The binder covered a mixed patch of loops, strands and helices on a DUF402 domain-containing protein from Bacillota, where aromatic and aliphatic side chains lay among charged ones. It was a 68-residue minibinder and met this surface mainly with its first two helices.

Target: MSNSLVGKKVLIHCYKHDGSIHRCWSKGFILDENDDHFIAINNRTLVTEADGRMWHTREPAICYFPKKKWYNVICMIRKTGVYYYCNIASPTLYDGEALKYIDYDLDLKVFPDGNYRVLDEEEYRQHAKQMNYSKELDKILKKQLDILINLASKRAGPFDEDFTKHWYHIYEDLTQG

Starting binder: MRYRVYVELIRKFLESGDIDDDEIKVFIDIAENILRKIGRSRGSSRDDEEIIEELKFLLEKLEEILKQ

Predicted complex (target, then binder):
Amino acid sequence: MSNSLVGKKVLIHCYKHDGSIHRCWSKGFILDENDDHFIAINNRTLVTEADGRMWHTREPAICYFPKKKWYNVICMIRKTGVYYYCNIASPTLYDGEALKYIDYDLDLKVFPDGNYRVLDEEEYRQHAKQMNYSKELDKILKKQLDILINLASKRAGPFDEDFTKHWYHIYEDLTQG
Amino acid sequence: MRYRVYVELIRKFLESGDIDDDEIKVFIDIAENILRKIGRSRGSSRDDEEIIEELKFLLEKLEEILKQ
């Protein structure tokens, strides 16, 4: 634990509020780590779903995993531009086994033109009831969603067009040099 | 173990030093629910016993910060 994870490949495990495994990625290549975040990239990465289905990601994805915020942002690099899949989720941790976070159902999809869509609001309501999300949790999750929408509209943080380009070029320099 | 992720999440959050009262209440609720769930099942594994002890310790720290 005294050494930086930068340059290493780690597992990524996603959980639901009840502690069950939701989704696993076989690898994430760590590009940056500090007190505030992990930044990783995956490409052509094996994903295992809760029901055992397996598939591979097809496009490079720069993953922003804050350590102190209740969301993460997946910047998917496509021919037509960068698409953002934002999960409302617990802060991300590393425990020696994997990068880990808890998914809280709500998603924000941001298109290259800046338009966005909030997804899975009904699923959120069902899971909040089924798994007894507290009022304080609901308040935090809703606030974080509002923060994400504001960041996306301003093209700030991970939504800055230079963010994805910067980390992808760093990855290329580290692996193709 | 299934509940290990919560132990680690709470521990990392306490270590961060930047803790909102609402977040503390969320983690108290999570810890209490897990302790009730494990307490109703037969204590069959060493991992469960370790998780119980760790969560009780973390719950005390969370409550001290919140003063409840």

All structures and effects here were computed, with each verdict resting on a modelled interface score rather than an experiment. Every mutant was made from the current lead, initially the starting binder, and compared with it. Mutations always refer to the binder.

The mutant with p.Glu23Asp and p.Ile30Leu, both in helix 2, was inferior by the score. Binder Glu23 had hydrogen-bonded to target Trp70 while lying against that ring and Ile140. Aspartate, one methylene shorter, kept the bond but lost the packing. Binder Ile30 had rested on target His17, which leucine only grazed. Either loosening could have contributed.

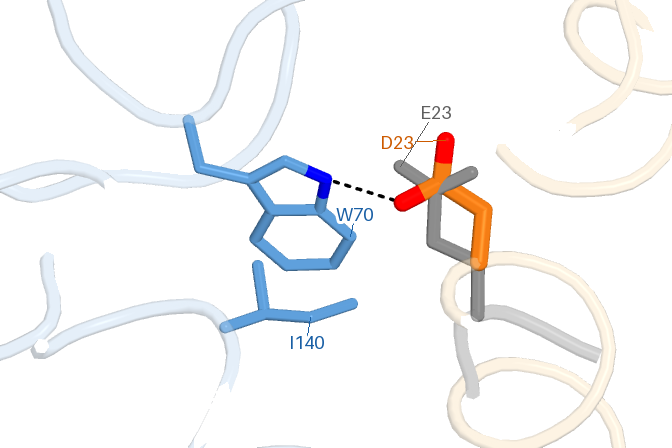
The p.Glu23Asp site beside target Trp70 and Ile140, with the old side chain gray, the new one orange and target residues blue. Here and below, any dashes link polar atoms that lie close in one sampled model; the discussion ignores those that don't recur across predictions.

With p.Leu9Pro and p.Phe27Asp, predicted affinity decreased sharply. Binder Leu9 in helix 1 had sat on target Pro91 and Leu93, and Phe27 in helix 2 on target Trp70. The mutant could not be placed reliably, so its contacts are unknown. Proline tends to disrupt a helix, and aspartate is a poor substitute for a hydrophobic ring.

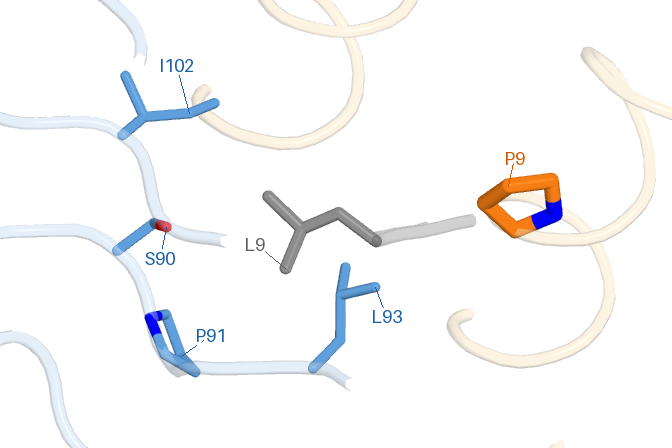
The p.Leu9Pro mutant laid onto the earlier design's pose, with target Ser90, Pro91, Leu93 and Ile102.

Pairing p.Arg2Trp with p.Glu23His had a strongly negative predicted effect. Binder Arg2, in the N-terminal loop, had formed a salt bridge with target Asp18 and a hydrogen bond to its backbone. Tryptophan replaced both with packing on target Tyr15, Asp18 and Gly19. Histidine preserved the contacts of position 23, while binder Ile30 left target His17. A bulky ring may have suited the polar target loop poorly.

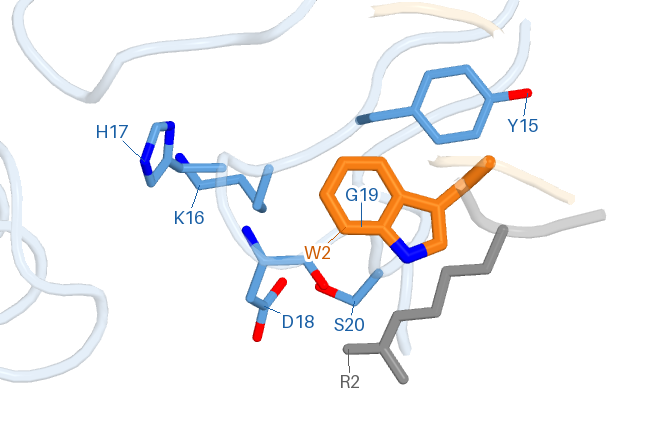
The p.Arg2Trp site and target residues Tyr15 through Ser20.

The combination of p.Val5Tyr, p.Ser16Glu and p.Asp22Glu was far inferior by the score. Binder Val5 in helix 1 had fitted against target Tyr15 and Lys100. Tyrosine left Tyr15 and reached farther, hydrogen-bonding to target Ser90 and the Pro91 backbone. Meanwhile, binder Tyr6 and Glu23 lost their packing on target His17 and Trp70, respectively. Contacts at binder positions 16 and 22 were unchanged, so the larger ring may have unseated the helix.

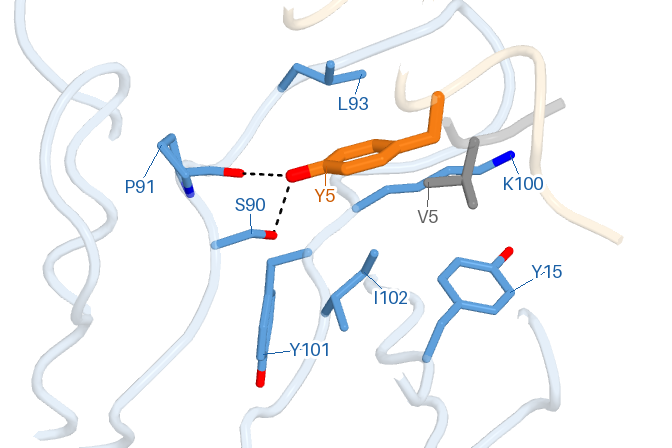
The p.Val5Tyr site with target Tyr15, Ser90, Pro91, Leu93 and Lys100.

Predicted affinity held about level with p.Arg2Gly, p.Glu23Trp and p.Ile30Gln, and the current lead stayed. Glycine gave up the salt bridge but made a backbone hydrogen bond with target Gly19. Tryptophan lost the bond to target Trp70 but spread across Lys68, Trp70, Pro91 and Ile140, and glutamine added a hydrogen bond to target His17. Gains and losses may have cancelled.

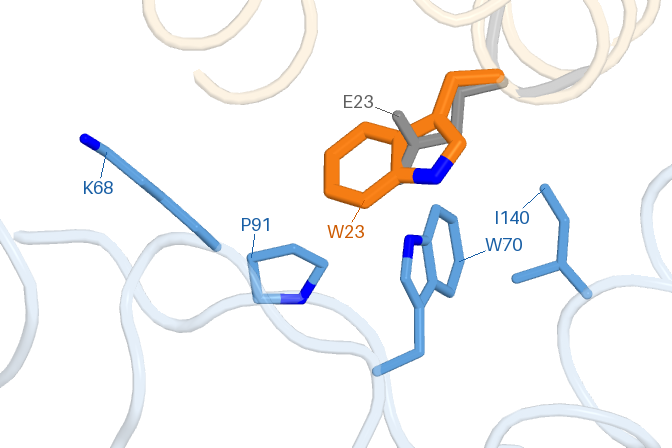
The p.Glu23Trp site with target Lys68, Trp70, Pro91 and Ile140.

A large decrease in predicted affinity followed p.Tyr3Phe, p.Leu9Arg and p.Val26Phe. Binder position 3 had little contact to lose. Arginine hydrogen-bonded to target Ser90 and nearby backbone, but brought a charge to a partly hydrophobic patch. At binder position 26 in helix 2, valine had touched target Glu136 and Leu137, whereas phenylalanine extended to His17 and Trp70. It may have crowded out binder Tyr6, Phe27 and Ile30, which all lost packing on one of those two residues.

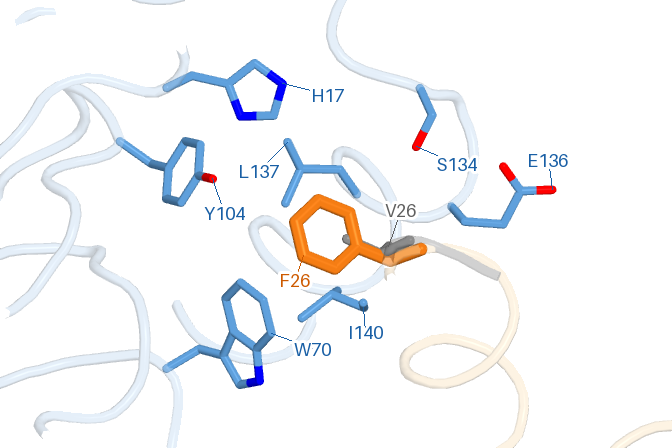
The p.Val26Phe site with target His17, Trp70, Glu136 and Leu137.

For p.Glu8Gln with p.Phe13Met, both in helix 1, predicted affinity increased. Glutamine kept the contact with target Leu93 and gained a hydrogen bond to Lys100. Methionine settled on target Pro91, which phenylalanine had only brushed, perhaps because a flexible chain fitted more easily. Binder Tyr6 also gained a hydrogen bond to target Tyr104. Neither mutation was tested alone, and both were carried forward in the new current lead.

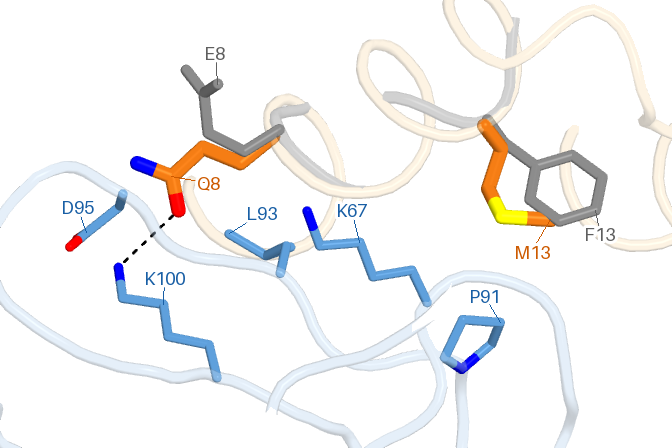
The p.Glu8Gln and p.Phe13Met sites with target Pro91, Leu93 and Lys100.

The predicted effect of p.Leu9Phe plus p.Asp22Leu was negative. Phenylalanine widened the contact from target Leu93 to include Lys100, Tyr101 and Ile102. Leucine, in helix 2, stayed against target Lys139 and Ile140 but could not make aspartate's salt bridge to the lysine. Binder Tyr6 lost hydrogen bonds to target His17 and Tyr104, suggesting that the extra bulk had shifted helix 1.

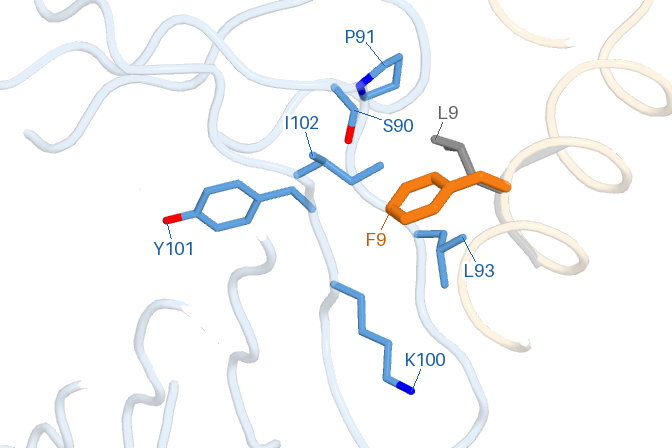
The p.Leu9Phe site with target Leu93, Lys100, Tyr101 and Ile102.

The mutant carrying p.Val5Leu, p.Tyr6Arg and p.Phe27Arg scored as inferior. Leucine touched more of the target than valine had, but neighboring binder Gln8 lost both target Leu93 and Lys100. At binder position 6, arginine kept the hydrogen bond to the target His17 backbone and dropped those to the His17 and Tyr104 side chains. The other arginine still lay on target Trp70, possibly a poorer partner for it than phenylalanine.

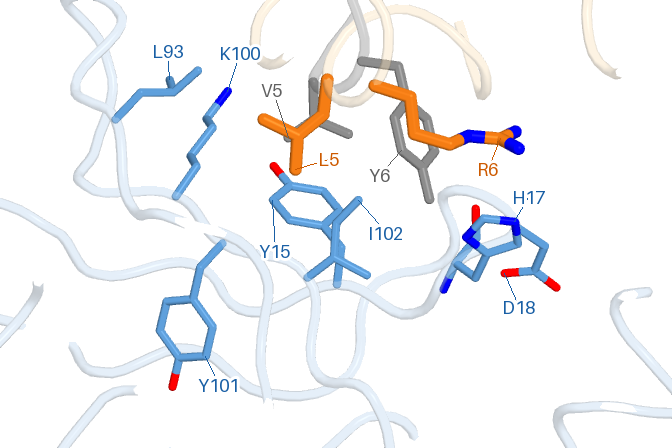
The p.Tyr6Arg and p.Val5Leu sites with target Tyr15, His17, Lys100 and Ile102.

Three helix 2 mutations, p.Glu23Met, p.Phe27Leu and p.Asp29Leu, together decreased predicted affinity. Methionine retained the packing on target Trp70 and Ile140 without the hydrogen bond. Leucine at binder position 27 made no lasting contact, while the one at 29 rested on target Ser134 as aspartate had. Weakening two contacts with target Trp70 at once was a plausible cause.

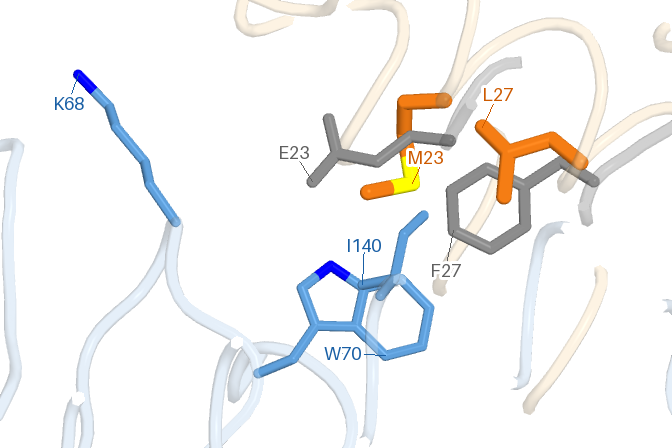
The p.Glu23Met and p.Phe27Leu sites with target Lys68, Trp70 and Ile140.

With p.Val5Ile, p.Leu9Phe and p.Glu23Asp, the predicted effect was negative. Isoleucine reproduced valine's contacts, and aspartate held target Trp70 but fell short of Ile140. Phenylalanine again reached target Tyr101 and Ile102, while binder Gln8 and Met13 came away from target Leu93 and Pro91, respectively. A larger residue at position 9 seemed to gain contacts at its neighbors' expense.

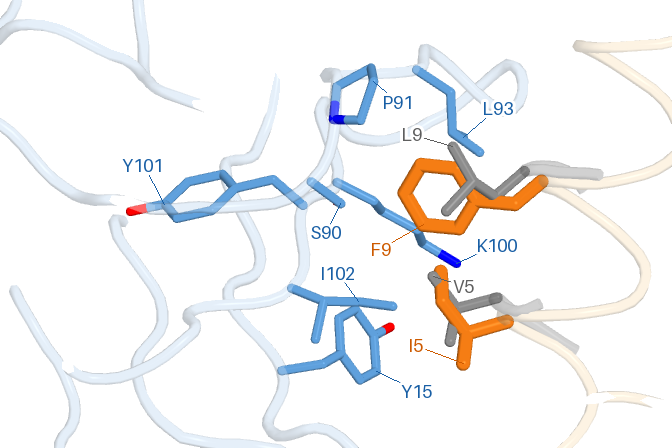
The p.Leu9Phe and p.Val5Ile sites with target Tyr15, Leu93, Tyr101 and Ile102.

The pair p.Arg2Lys and p.Asp22Asn was about equal by the score and was not kept. Lysine still lay along target Asp18 and Gly19, and asparagine on target Ile140, but both original salt bridges were gone. Binder Asp18 picked up a contact with target Lys68. Neither bridge appeared essential, perhaps because exposed charge pairs compete with water.

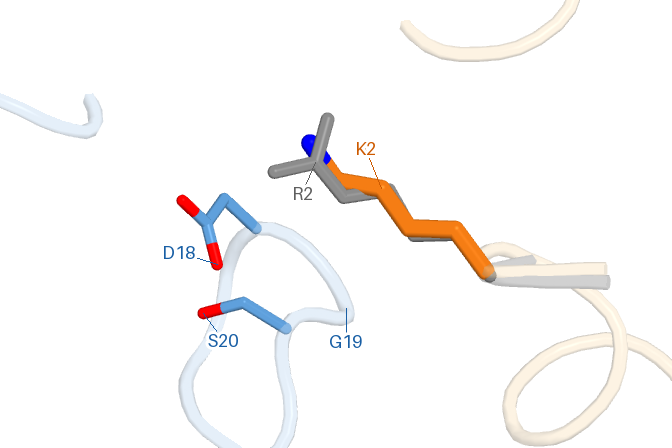
The p.Arg2Lys site with target Asp18, Gly19 and Ser20.

Predicted affinity decreased steeply for p.Arg2Tyr, p.Glu23Ile and p.Lys25Met. Tyrosine kept the hydrogen bond to the target Asp18 backbone but not the salt bridge. Branched isoleucine scarcely reached target Trp70 and Ile140, and adjacent binder Asp22 lost target Lys139. Methionine lay on target Glu136 as lysine had. Since glycine and lysine had been tolerated at position 2, aromatic bulk there or the poor fit at 23 seemed likelier causes than lost charge.

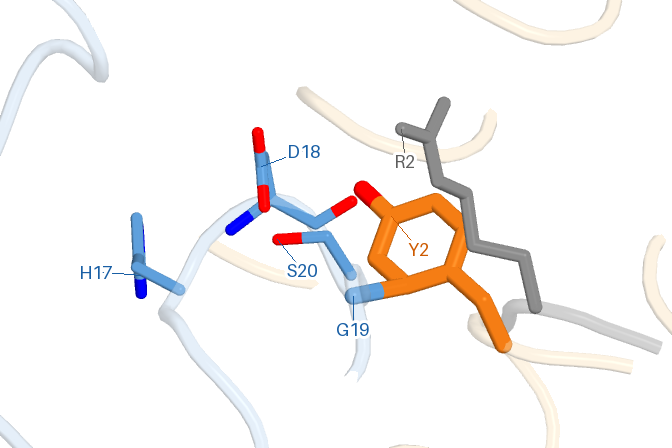
The p.Arg2Tyr site with target His17, Asp18, Gly19 and Ser20.

The mutant with p.Tyr6His, p.Asp29His and p.Ser41Lys was superior by the score. Histidine at binder position 6 retained only the hydrogen bond to the target His17 backbone, giving up tyrosine's other bonds and packing. Histidine at 29 added target Asn132 to the existing Ser134 contact, and position 41, in a binder loop, stayed off the interface. Binder Val5 gained target Ile102, and binder Asp18 met target Lys68. With losses alongside gains, the contacts did not fully explain the result. All three mutations entered the current lead.

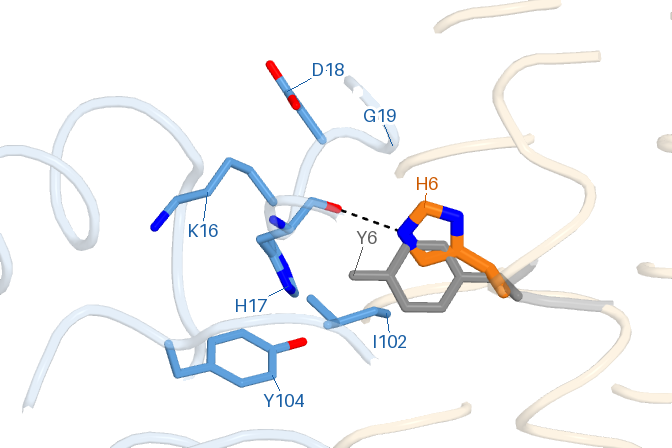
The p.Tyr6His site with target His17, Ile102 and Tyr104.

The predicted effect of p.Gly39Ser and p.Glu63Lys was neutral, leaving the current lead in place. These positions, in helices 2 and 3, made no sustained contact with the target before or after, which probably explained why even a charge reversal mattered so little.

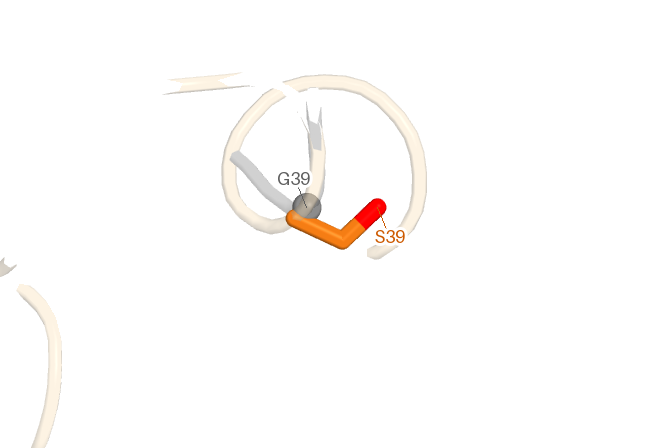
The p.Gly39Ser site, with no target residue near enough to be drawn.

Combining p.Asp20Thr with p.Asn33Glu left predicted affinity essentially unchanged, and neither was kept. Binder loop position 20 stayed clear of the target, and position 33 in helix 2 only skimmed target Asn132 with either side chain. Binder Asp22 lost its packing on target Lys139 at no evident cost.

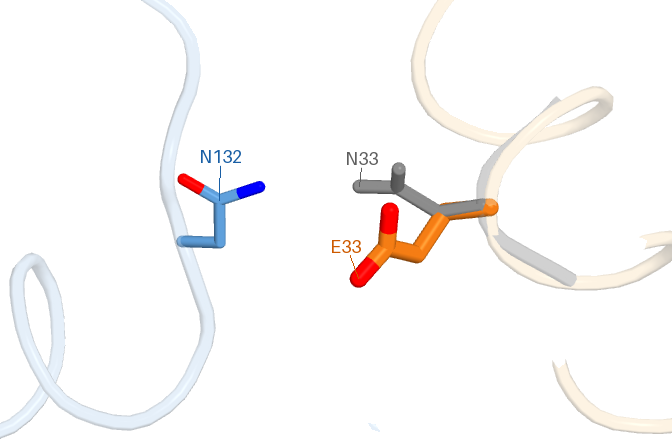
The p.Asn33Glu site beside target Asn132.

The mutant with p.Asn33Glu and p.Gly43Arg was on a par with the current lead by the score and did not replace it. Here glutamate hydrogen-bonded to target Asn132, while the arginine sat in a binder loop without engaging the target. A bond at the exposed rim may have been worth little.

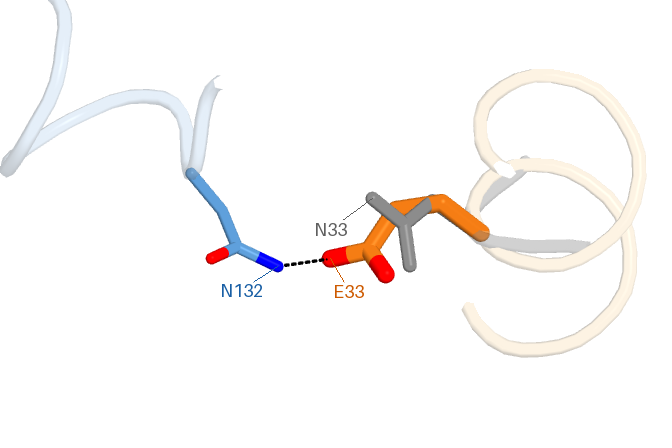
The p.Asn33Glu site and target Asn132.

For p.Glu15Asp, p.Asn33Glu and p.Gly39Ser, the predicted effect was negligible, so none was carried forward. Binder positions 15 and 39 remained off the interface. Glutamate again bonded to target Asn132 without apparent benefit, consistent with a peripheral contact.

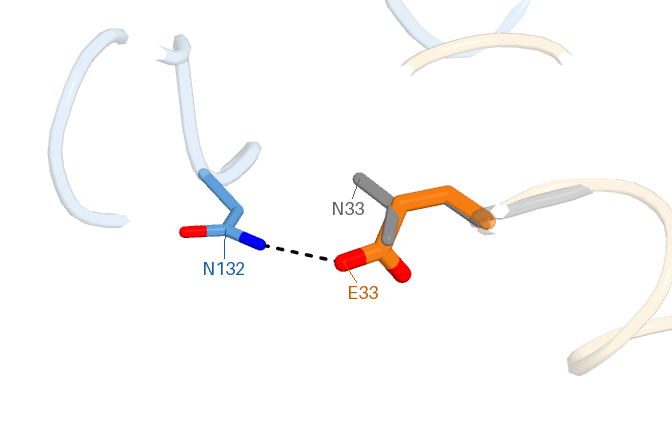
The p.Asn33Glu site shown with target Asn132.

The best design overall carried p.Tyr6His, p.Glu8Gln, p.Phe13Met, p.Asp29His and p.Ser41Lys. It was superior to the start by the score, and its interface was predicted with confidence.

Final binder: MRYRVHVQLIRKMLESGDIDDDEIKVFIHIAENILRKIGRKRGSSRDDEEIIEELKFLLEKLEEILKQ

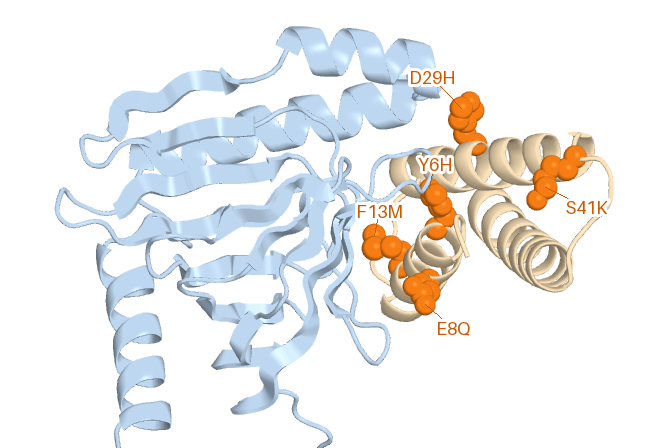
The whole final complex, with the target pale blue, the binder pale orange and side chains that differ from the start as orange spheres.

Since mutations always came in groups, preferences at single positions remain inferences. On helix 1, the predictions favored modest hydrophobic side chains: Val5 against target Tyr15, Lys100 and Ile102, Leu9 against target Pro91 and Leu93, and flexible Met13 against target Pro91. Beside them, polar binder His6 and Gln8 hydrogen-bonded to the target His17 backbone and Lys100, respectively. Every mutant that replaced binder Val5 or Leu9 lost predicted affinity, even when the new residue touched more of the target.

On helix 2, the predictions favored covering target Trp70 with aromatic binder Phe27 and with Glu23, which both hydrogen-bonded to it and reached target Ile140. Tryptophan was the only replacement at 23 found in a mutant that held level. Compact binder Val26 suited target Glu136 and Leu137, binder Ile30 rested on target His17, and binder His29 met target Asn132 and Ser134. The salt bridges from binder Arg2 and Asp22 looked negotiable, and changes at the rim around position 33 made little difference.

The predictions argued against aromatic residues at binder positions 2, 5, 9 and 26, proline within helix 1, short or branched side chains at 23, and removing the ring at 27. They generally favored a close fit that preserved neighboring contacts over added bulk.